Q: What is the starting design, and how does it sit on its target?

The target, a Knr4/Smi1-like domain-containing protein from the Terrabacteria group: MKEWISNIFSEWEEKGDFYGGVEDEFINQLERSLNCKFPDSYRWFLKHYGGGGILGIDLTCAGYIDNSPILSETEVHRKMGLPNSYVVIWDVGEYVYCLDTSSLVNSECPVVTWDFVSKKTVLEAKDFYEFLSRKLKSALEDYED

The starting minibinder: MSRREIIRRLRARIRFLLFLKKIIRSLQRPARRRMRRAGGNSRERERAREIYDRLVKLGVRVKEMIFRAYREIAELQ

This is the structural model for those sequences.
Amino acid sequence: MKEWISNIFSEWEEKGDFYGGVEDEFINQLERSLNCKFPDSYRWFLKHYGGGGILGIDLTCAGYIDNSPILSETEVHRKMGLPNSYVVIWDVGEYVYCLDTSSLVNSECPVVTWDFVSKKTVLEAKDFYEFLSRKLKSALEDYED
Amino acid sequence: MSRREIIRRLRARIRFLLFLKKIIRSLQRPARRRMRRAGGNSRERERAREIYDRLVKLGVRVKEMIFRAYREIAELQ
Repeated sequence: MKEWISNIFSEWEEKGDFYGGVEDEFINQLERSLNCKFPDSYRWFLKHYGGGGILGIDLTCAGYIDNSPILSETEVHRKMGLPNSYVVIWDVGEYVYCLDTSSLVNSECPVVTWDFVSKKTVLEAKDFYEFLSRKLKSALEDYED
Repeated sequence: MSRREIIRRLRARIRFLLFLKKIIRSLQRPARRRMRRAGGNSRERERAREIYDRLVKLGVRVKEMIFRAYREIAELQ
């Protein structure tokens, strides 16, 4: 799954809207600031791509030490009741995709949607690789049509 | 102005703010890339950093305005 995602992103790296990878030390700082441990899959994504995506996928940018959209978007949603274990990874406007870091299994955790109006959580994928793979497959099918 | 009419205006404001947030994000990407491409050129990197910082802060402000508009709708219903 990771290899397939990596190959697709490699083909699109120059054409895509990726923000650029970040260092492990910066990711560690994000984890400390949010008091959340990131799954290995998301750490891999941030290290290599830093945020963004292809074909309409636009994951939240890691940024840099003094200004991180992952931090600011997560913190703004926490003010609206986002659980403290959730990390915002893609704000699509009416709802957000989040990691639910309270349930790490083999260094992975679910991706959920969170609706800030109803405060309702819905399971989206069992982990970040499954989430990303499904979004990419859907986007590639629409692109080829 | 009637309650229904106020809610319609608030929903229109939310649609506009969501659009504005998309524009802000589309501007963040080239600003971030410009920062990374500047490398050791500190003047160019500082210019790009200032633009990026302003856009991130503006994006947060827009999201707060969206939340406020939703709260106002909830108070009227």

A: It lays two helices across the target. On the first, Arg25 and Arg29 reach the target's acidic Asp17 and Asp58, while Leu18 rests against target Gly93. On the second, Asp53 hydrogen-bonds to target Tyr64 and Asn67, Lys63 pairs with target Asp91, and Phe67 and Tyr70 cover a largely nonpolar patch around target Phe116.

All structures and outcomes here are computed predictions, not measurements. Each trial changes the binder and is compared with the reference, the best design so far.

Q: Does Arg49Gln + Val60Leu raise binding?

A: It is predicted to, and this becomes the reference. On the second helix, Gln49 trades a salt bridge with target Asp66 for a hydrogen bond to target Tyr64. Leu60 reaches target Ser72 and Val76, which the shorter valine only grazes. Better filling may help, but neither substitution can be credited alone.

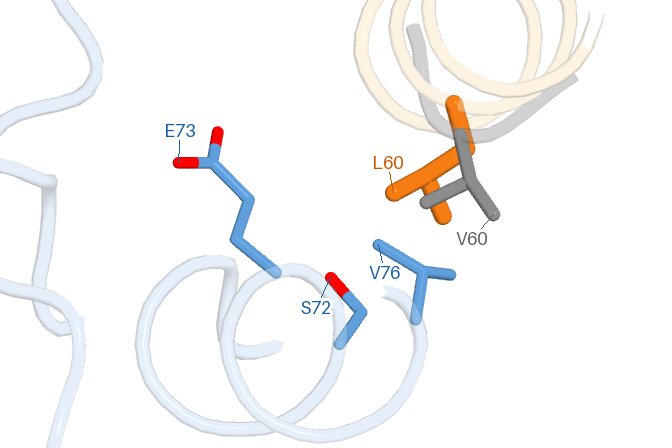
Val60Leu beside target Ser72, Glu73 and Val76, with the old side chain gray, the new one orange and target residues blue. Each close-up shows one of several predicted models, with close polar atoms joined by dashes; the text goes by what most predictions agree on, which may be fewer bonds.

Q: What happens to binding when the binder carries Tyr52His?

A: It probably improves, and His52 joins the reference. Tyrosine lies against target Tyr64 and Asn67; histidine meets target Tyr19 instead. Binder Arg32 also gains a backbone hydrogen bond to target Asp17 and a salt bridge with target Asp58. The smaller ring may let the first helix settle closer to those acids.

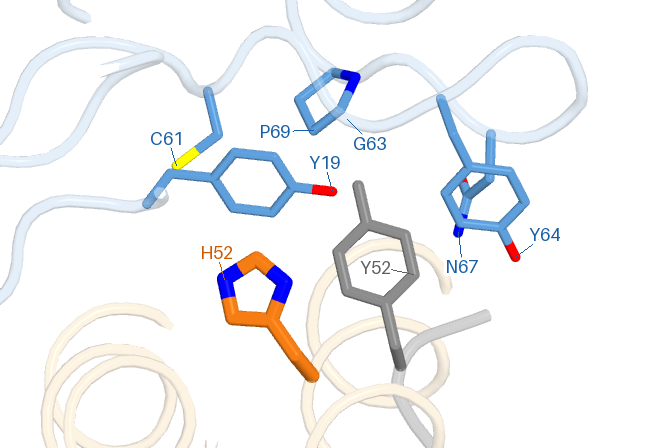
Tyr52His with target Tyr19, Cys61, Tyr64 and Asn67.

Q: Would Arg29Lys + Arg37Tyr hurt how the binder sticks?

A: Yes, it is predicted to hurt badly, so the reference stays. Arg29 bridges target Asp17 and Asp58, whereas lysine keeps only Asp17. Tyr37 loses arginine's hydrogen bond to the backbone of target Glu14 and finds no lasting partner. Either loss could be responsible.

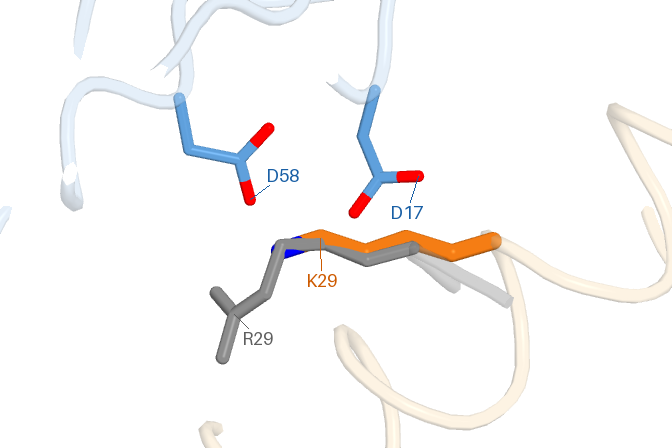
Arg29Lys with target Asp17 and Asp58.

Q: Is binding better after Leu18Lys, or not?

A: Not. It is predicted to be much worse. Leucine, on the first helix, lies against target Gly93 and Glu94, but lysine makes no stable contact despite the nearby acid. Glycine leaves backbone exposed, which plausibly suits a nonpolar cover better than a charge that prefers water.

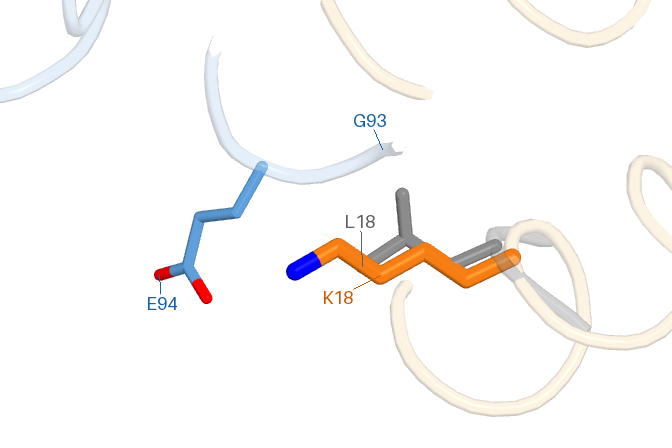
Leu18Lys with target Gly93 and Glu94.

Q: Should I expect Asp53Glu to leave binding intact, or change it?

A: Expect a large change for the worse. Aspartate hydrogen-bonds to target Tyr64 and Asn67; glutamate merely touches Asn67. Binder Arg32 also loses contact with target Asp17 and Cys61. The charge is unchanged, so the extra methylene probably carries the carboxylate past its partners.

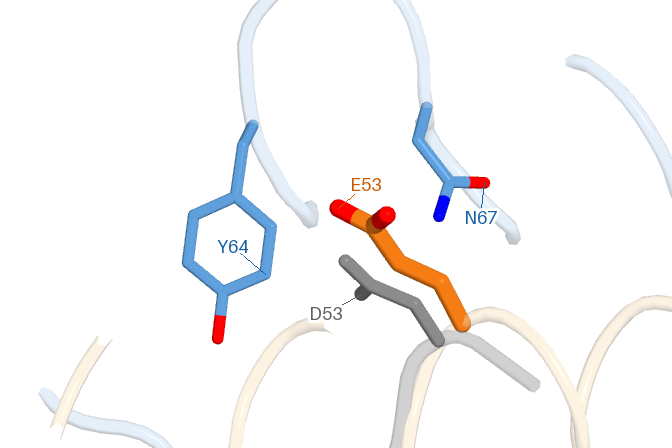
Asp53Glu with target Tyr64 and Asn67.

Q: How would Arg33Ile change the interaction?

A: It is predicted to weaken it greatly. Arginine lies along target Gly16 and Asp17, while isoleucine has no consistent partner. Neighbouring binder Arg32 also loses its bonds to target Asp17 and Asp58. A short, branched hydrocarbon seems ill suited to this acidic loop.

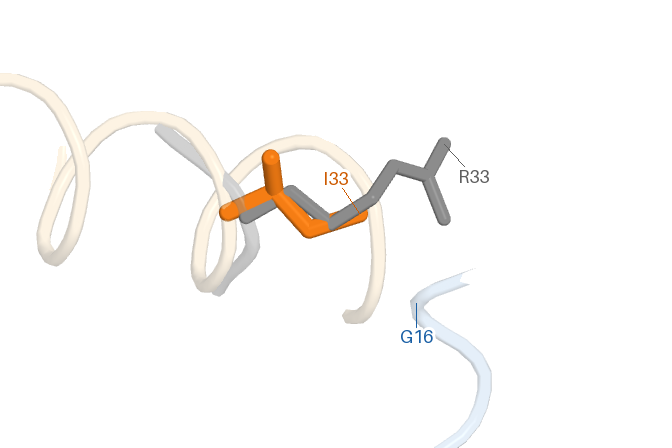
Arg33Ile near target Gly16, with the old binder superimposed on the new pose.

Q: Does Lys21Phe raise binding?

A: It does in the prediction, and Phe21 enters the reference. Lysine's salt bridge with target Asp91 gives way to a ring lying against Asp91 and Gly93. Binder Lys22 and Arg25 also gain salt bridges with target Glu94 and Glu73, respectively. Binder Lys63 already pairs with Asp91, so covering this surface may be worth more than another charge.

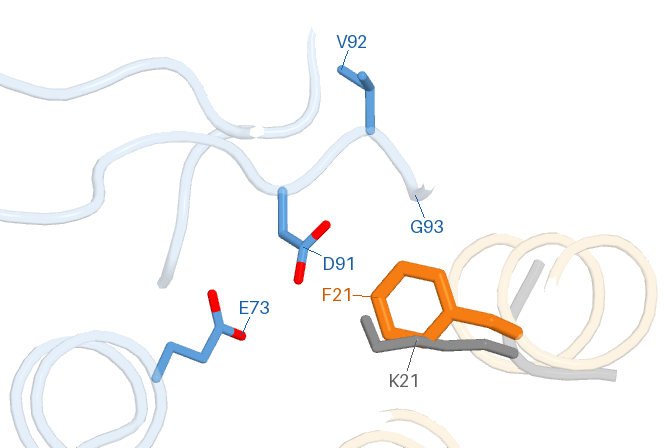
Lys21Phe with target Glu73, Asp91, Val92 and Gly93.

Q: What happens to binding with Lys22His?

A: It probably stays level, so Lys22 remains. Histidine gives up the salt bridge with target Glu94 and only brushes that loop. The bridge appears dispensable, perhaps because water competes for both charges.

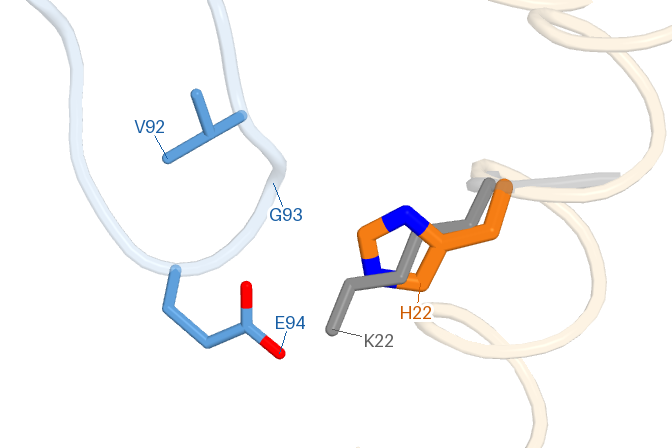
Lys22His with target Val92, Gly93 and Glu94.

Q: Would Ile66Arg hurt binding?

A: No, it likely has no real effect, and the reference stands. On the second helix, isoleucine's contact with target Phe116 is exchanged for a hydrogen bond to the backbone of target Gly93. The loss and gain may cancel.

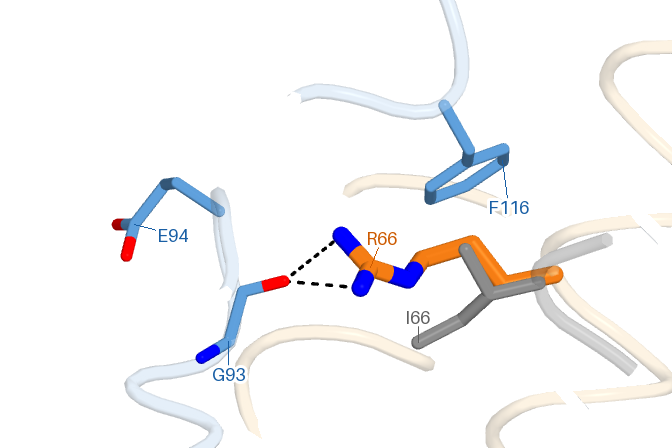
Ile66Arg with target Gly93, Glu94 and Phe116.

Q: Is binding better after Gln49Leu + Lys63Arg?

A: Not better; it is predicted to be unchanged, and neither is kept. Leu49 stays against target Tyr64 but cannot make glutamine's hydrogen bond to target Tyr19. Arg63 preserves lysine's bonds to target Asp91 and Gly93, and adds contact with target His77 and Phe116. Both may be harmless, or they may offset each other.

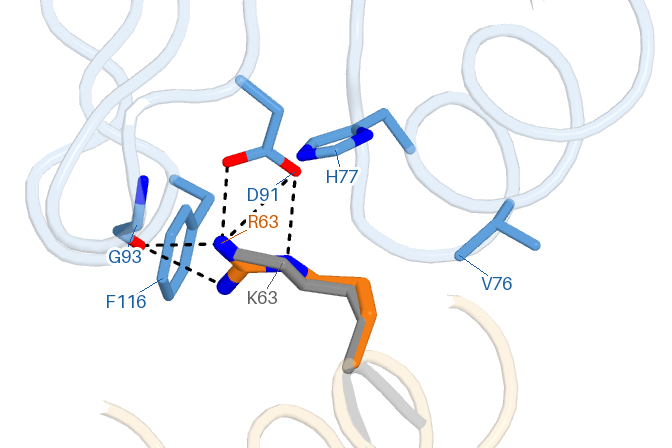
Lys63Arg with target His77, Asp91, Gly93 and Phe116.

Q: Should I expect Lys22Ile + Arg33Asn to leave binding intact?

A: No, expect it to fall sharply. Ile22 loses the salt bridge with target Glu94, and Asn33 replaces a salt bridge to target Asp17 with a hydrogen bond. Since position 22 tolerates histidine and position 33 suffers with isoleucine, losing Arg33 is the likelier cause, though this pair cannot prove it.

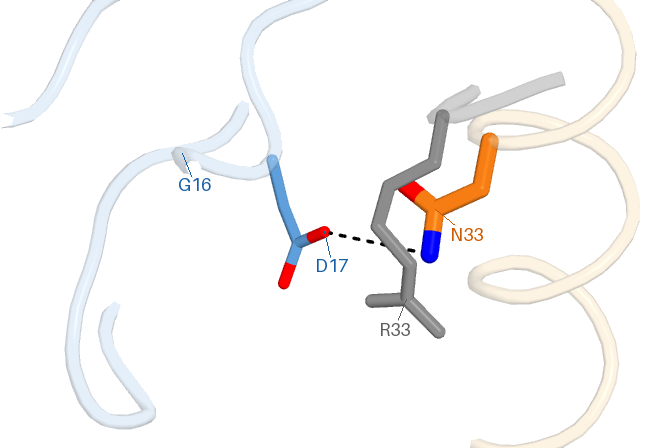
Arg33Asn with target Gly16 and Asp17.

Q: How would Phe67Leu change the interaction?

A: It likely wouldn't, and Phe67 stays. Leucine loses target Val76 but still meets target His77, Met80 and Phe116. This patch apparently does not require an aromatic ring here.

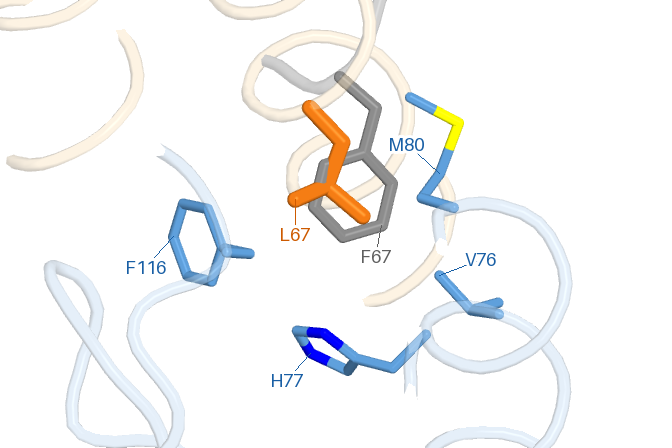
Phe67Leu with target Val76, His77, Met80 and Phe116.

Q: Does Met35Leu raise binding?

A: It doesn't; predicted binding is flat, so Met35 remains. Both side chains reach from the first helix to target Tyr19, and similar nonpolar bulk probably serves equally well against that ring.

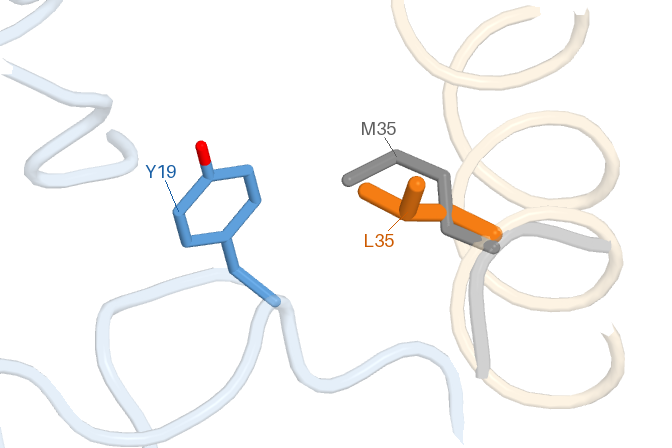
Met35Leu with target Tyr19.

Q: What happens to binding with Arg25Lys?

A: It probably holds steady, leaving the reference as it is. Lysine keeps the salt bridge with target Glu73 but loses arginine's bonds to target Asp58. Binder Arg32 still pairs with Asp58 and gains a bridge to target Asp17, which may compensate.

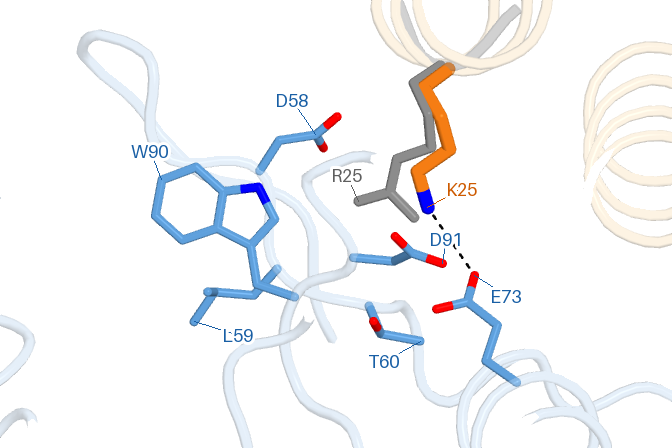
Arg25Lys with target Asp58 and Glu73.

Q: Would Phe21Arg + Lys63Tyr hurt binding?

A: Yes, severely, according to the prediction. Arg21 forms salt bridges with target Glu73 and Asp91 but no longer covers target Gly93. Tyr63 hydrogen-bonds to target His77 and Asp91, giving up lysine's salt bridge and its bond to the Gly93 backbone. Both withdraw from Gly93, which may outweigh the new bonds, but their effects cannot be separated.

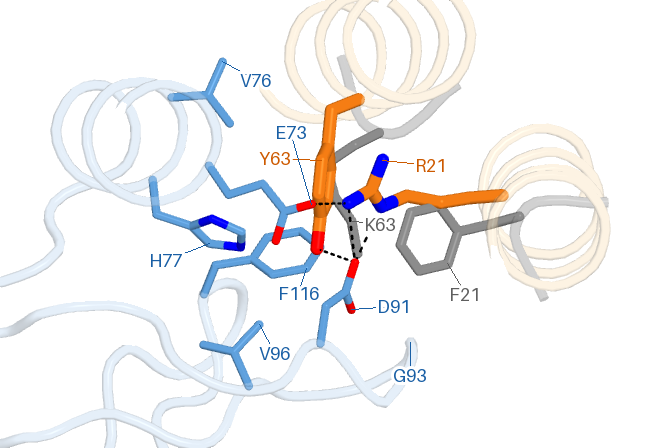
Phe21Arg + Lys63Tyr with target Glu73, His77, Asp91 and Gly93.

Q: Is binding better after Arg36Phe, or not?

A: Not better; it is modelled as about the same, and Arg36 stays. Arginine hydrogen-bonds to the backbone of target Glu13, Glu14 and Gly16. Phenylalanine cannot, yet it still lies against Glu14, suggesting that contact with this surface can suffice.

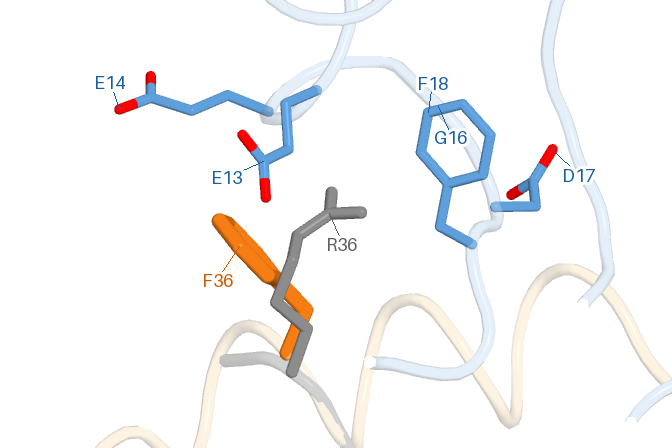
Arg36Phe with target Glu13, Glu14 and Gly16.

Q: Should I expect Tyr70His to leave binding intact, or change it?

A: Expect it to stay intact, with no change of reference. Near the end of the second helix, either ring rests against target Phe116 and Val117, so tyrosine's extra size seems unnecessary.

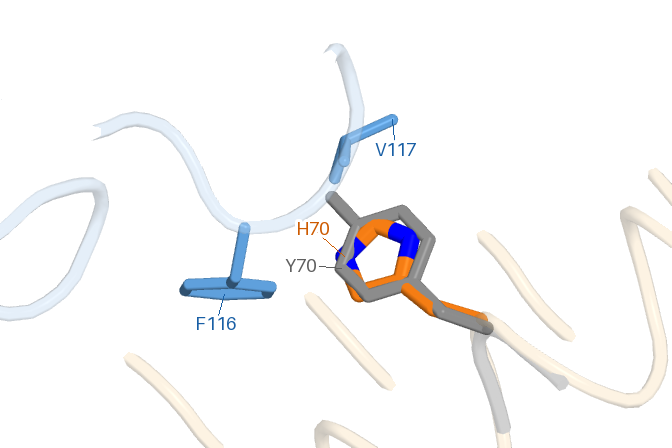
Tyr70His with target Phe116 and Val117.

Q: How would Leu18Met + Phe67Asn change the interaction?

A: It likely wouldn't, and neither is adopted. Met18 preserves contact with target Gly93 and Glu94, consistent with a nonpolar preference there. Asn67 retains only target Met80, losing Val76, His77 and Phe116. The contacts do not explain why that costs so little.

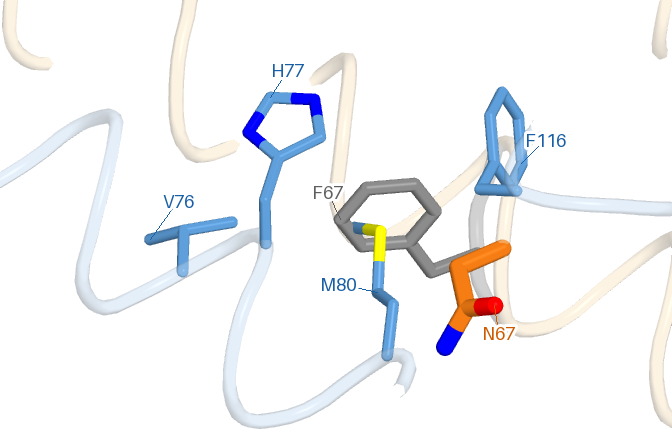
Phe67Asn with target Val76, His77, Met80 and Phe116.

Q: Does Arg36Leu raise binding?

A: It doesn't; it is predicted to lower it, so Arg36 stays. Leucine loses the backbone hydrogen bonds and the contact with target Glu14, only skimming target Phe18. Binder Met35 and Gln49 also lose target Tyr19. Since phenylalanine is tolerated without those backbone bonds, leucine's shorter reach is the likelier problem.

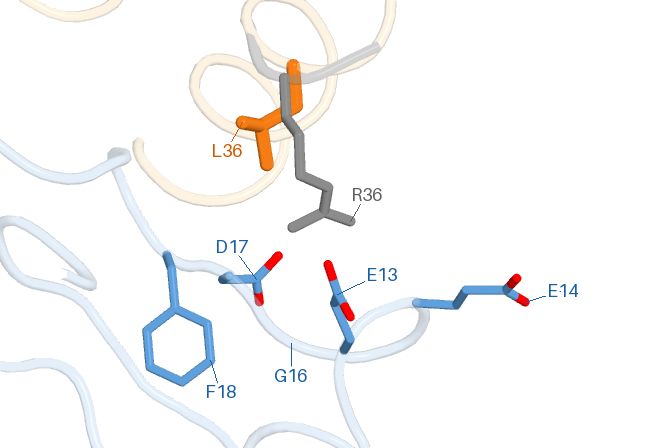
Arg36Leu with target Glu13, Glu14, Gly16 and Phe18.

Q: Which design comes out best overall?

A: The one carrying Lys21Phe + Arg49Gln + Tyr52His + Val60Leu. It is predicted to bind far better than the start, with a confidently modelled interface.

Its sequence: MSRREIIRRLRARIRFLLFLFKIIRSLQRPARRRMRRAGGNSRERERAQEIHDRLVKLGLRVKEMIFRAYREIAELQ

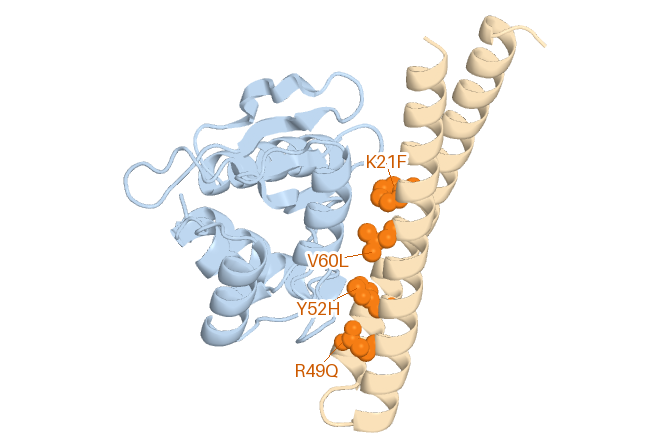
The whole final complex, with the target pale blue, the binder pale orange and the side chains that differ from the start as orange spheres.

Q: What does this target want from a binder?

A: The predictions favor nonpolar cover over target Gly93: leucine or methionine at binder position 18 and phenylalanine at 21. Lysine does worse at both. Nearby, they support lysine or arginine at 63, pairing with target Asp91.

Facing target Asp17 and Asp58, they favor keeping the binder's arginine cluster. The evidence is clearest for Arg33; Arg29 changes only within a pair, and Arg32 is implicated by its contacts alone. Position 36 seems to need enough reach to meet target Glu14, which arginine and phenylalanine have and leucine lacks.

On the second helix, they favor the short Asp53 for target Tyr64 and Asn67, histidine over tyrosine at 52, and Gln49 with Leu60 as a pair. Binder positions 22, 25, 35, 66, 67 and 70 are more forgiving, at least of the replacements tried.

The predictions argue against lengthening Asp53, stripping arginines from the cluster, or giving up cover over target Gly93 for the sake of an extra salt bridge.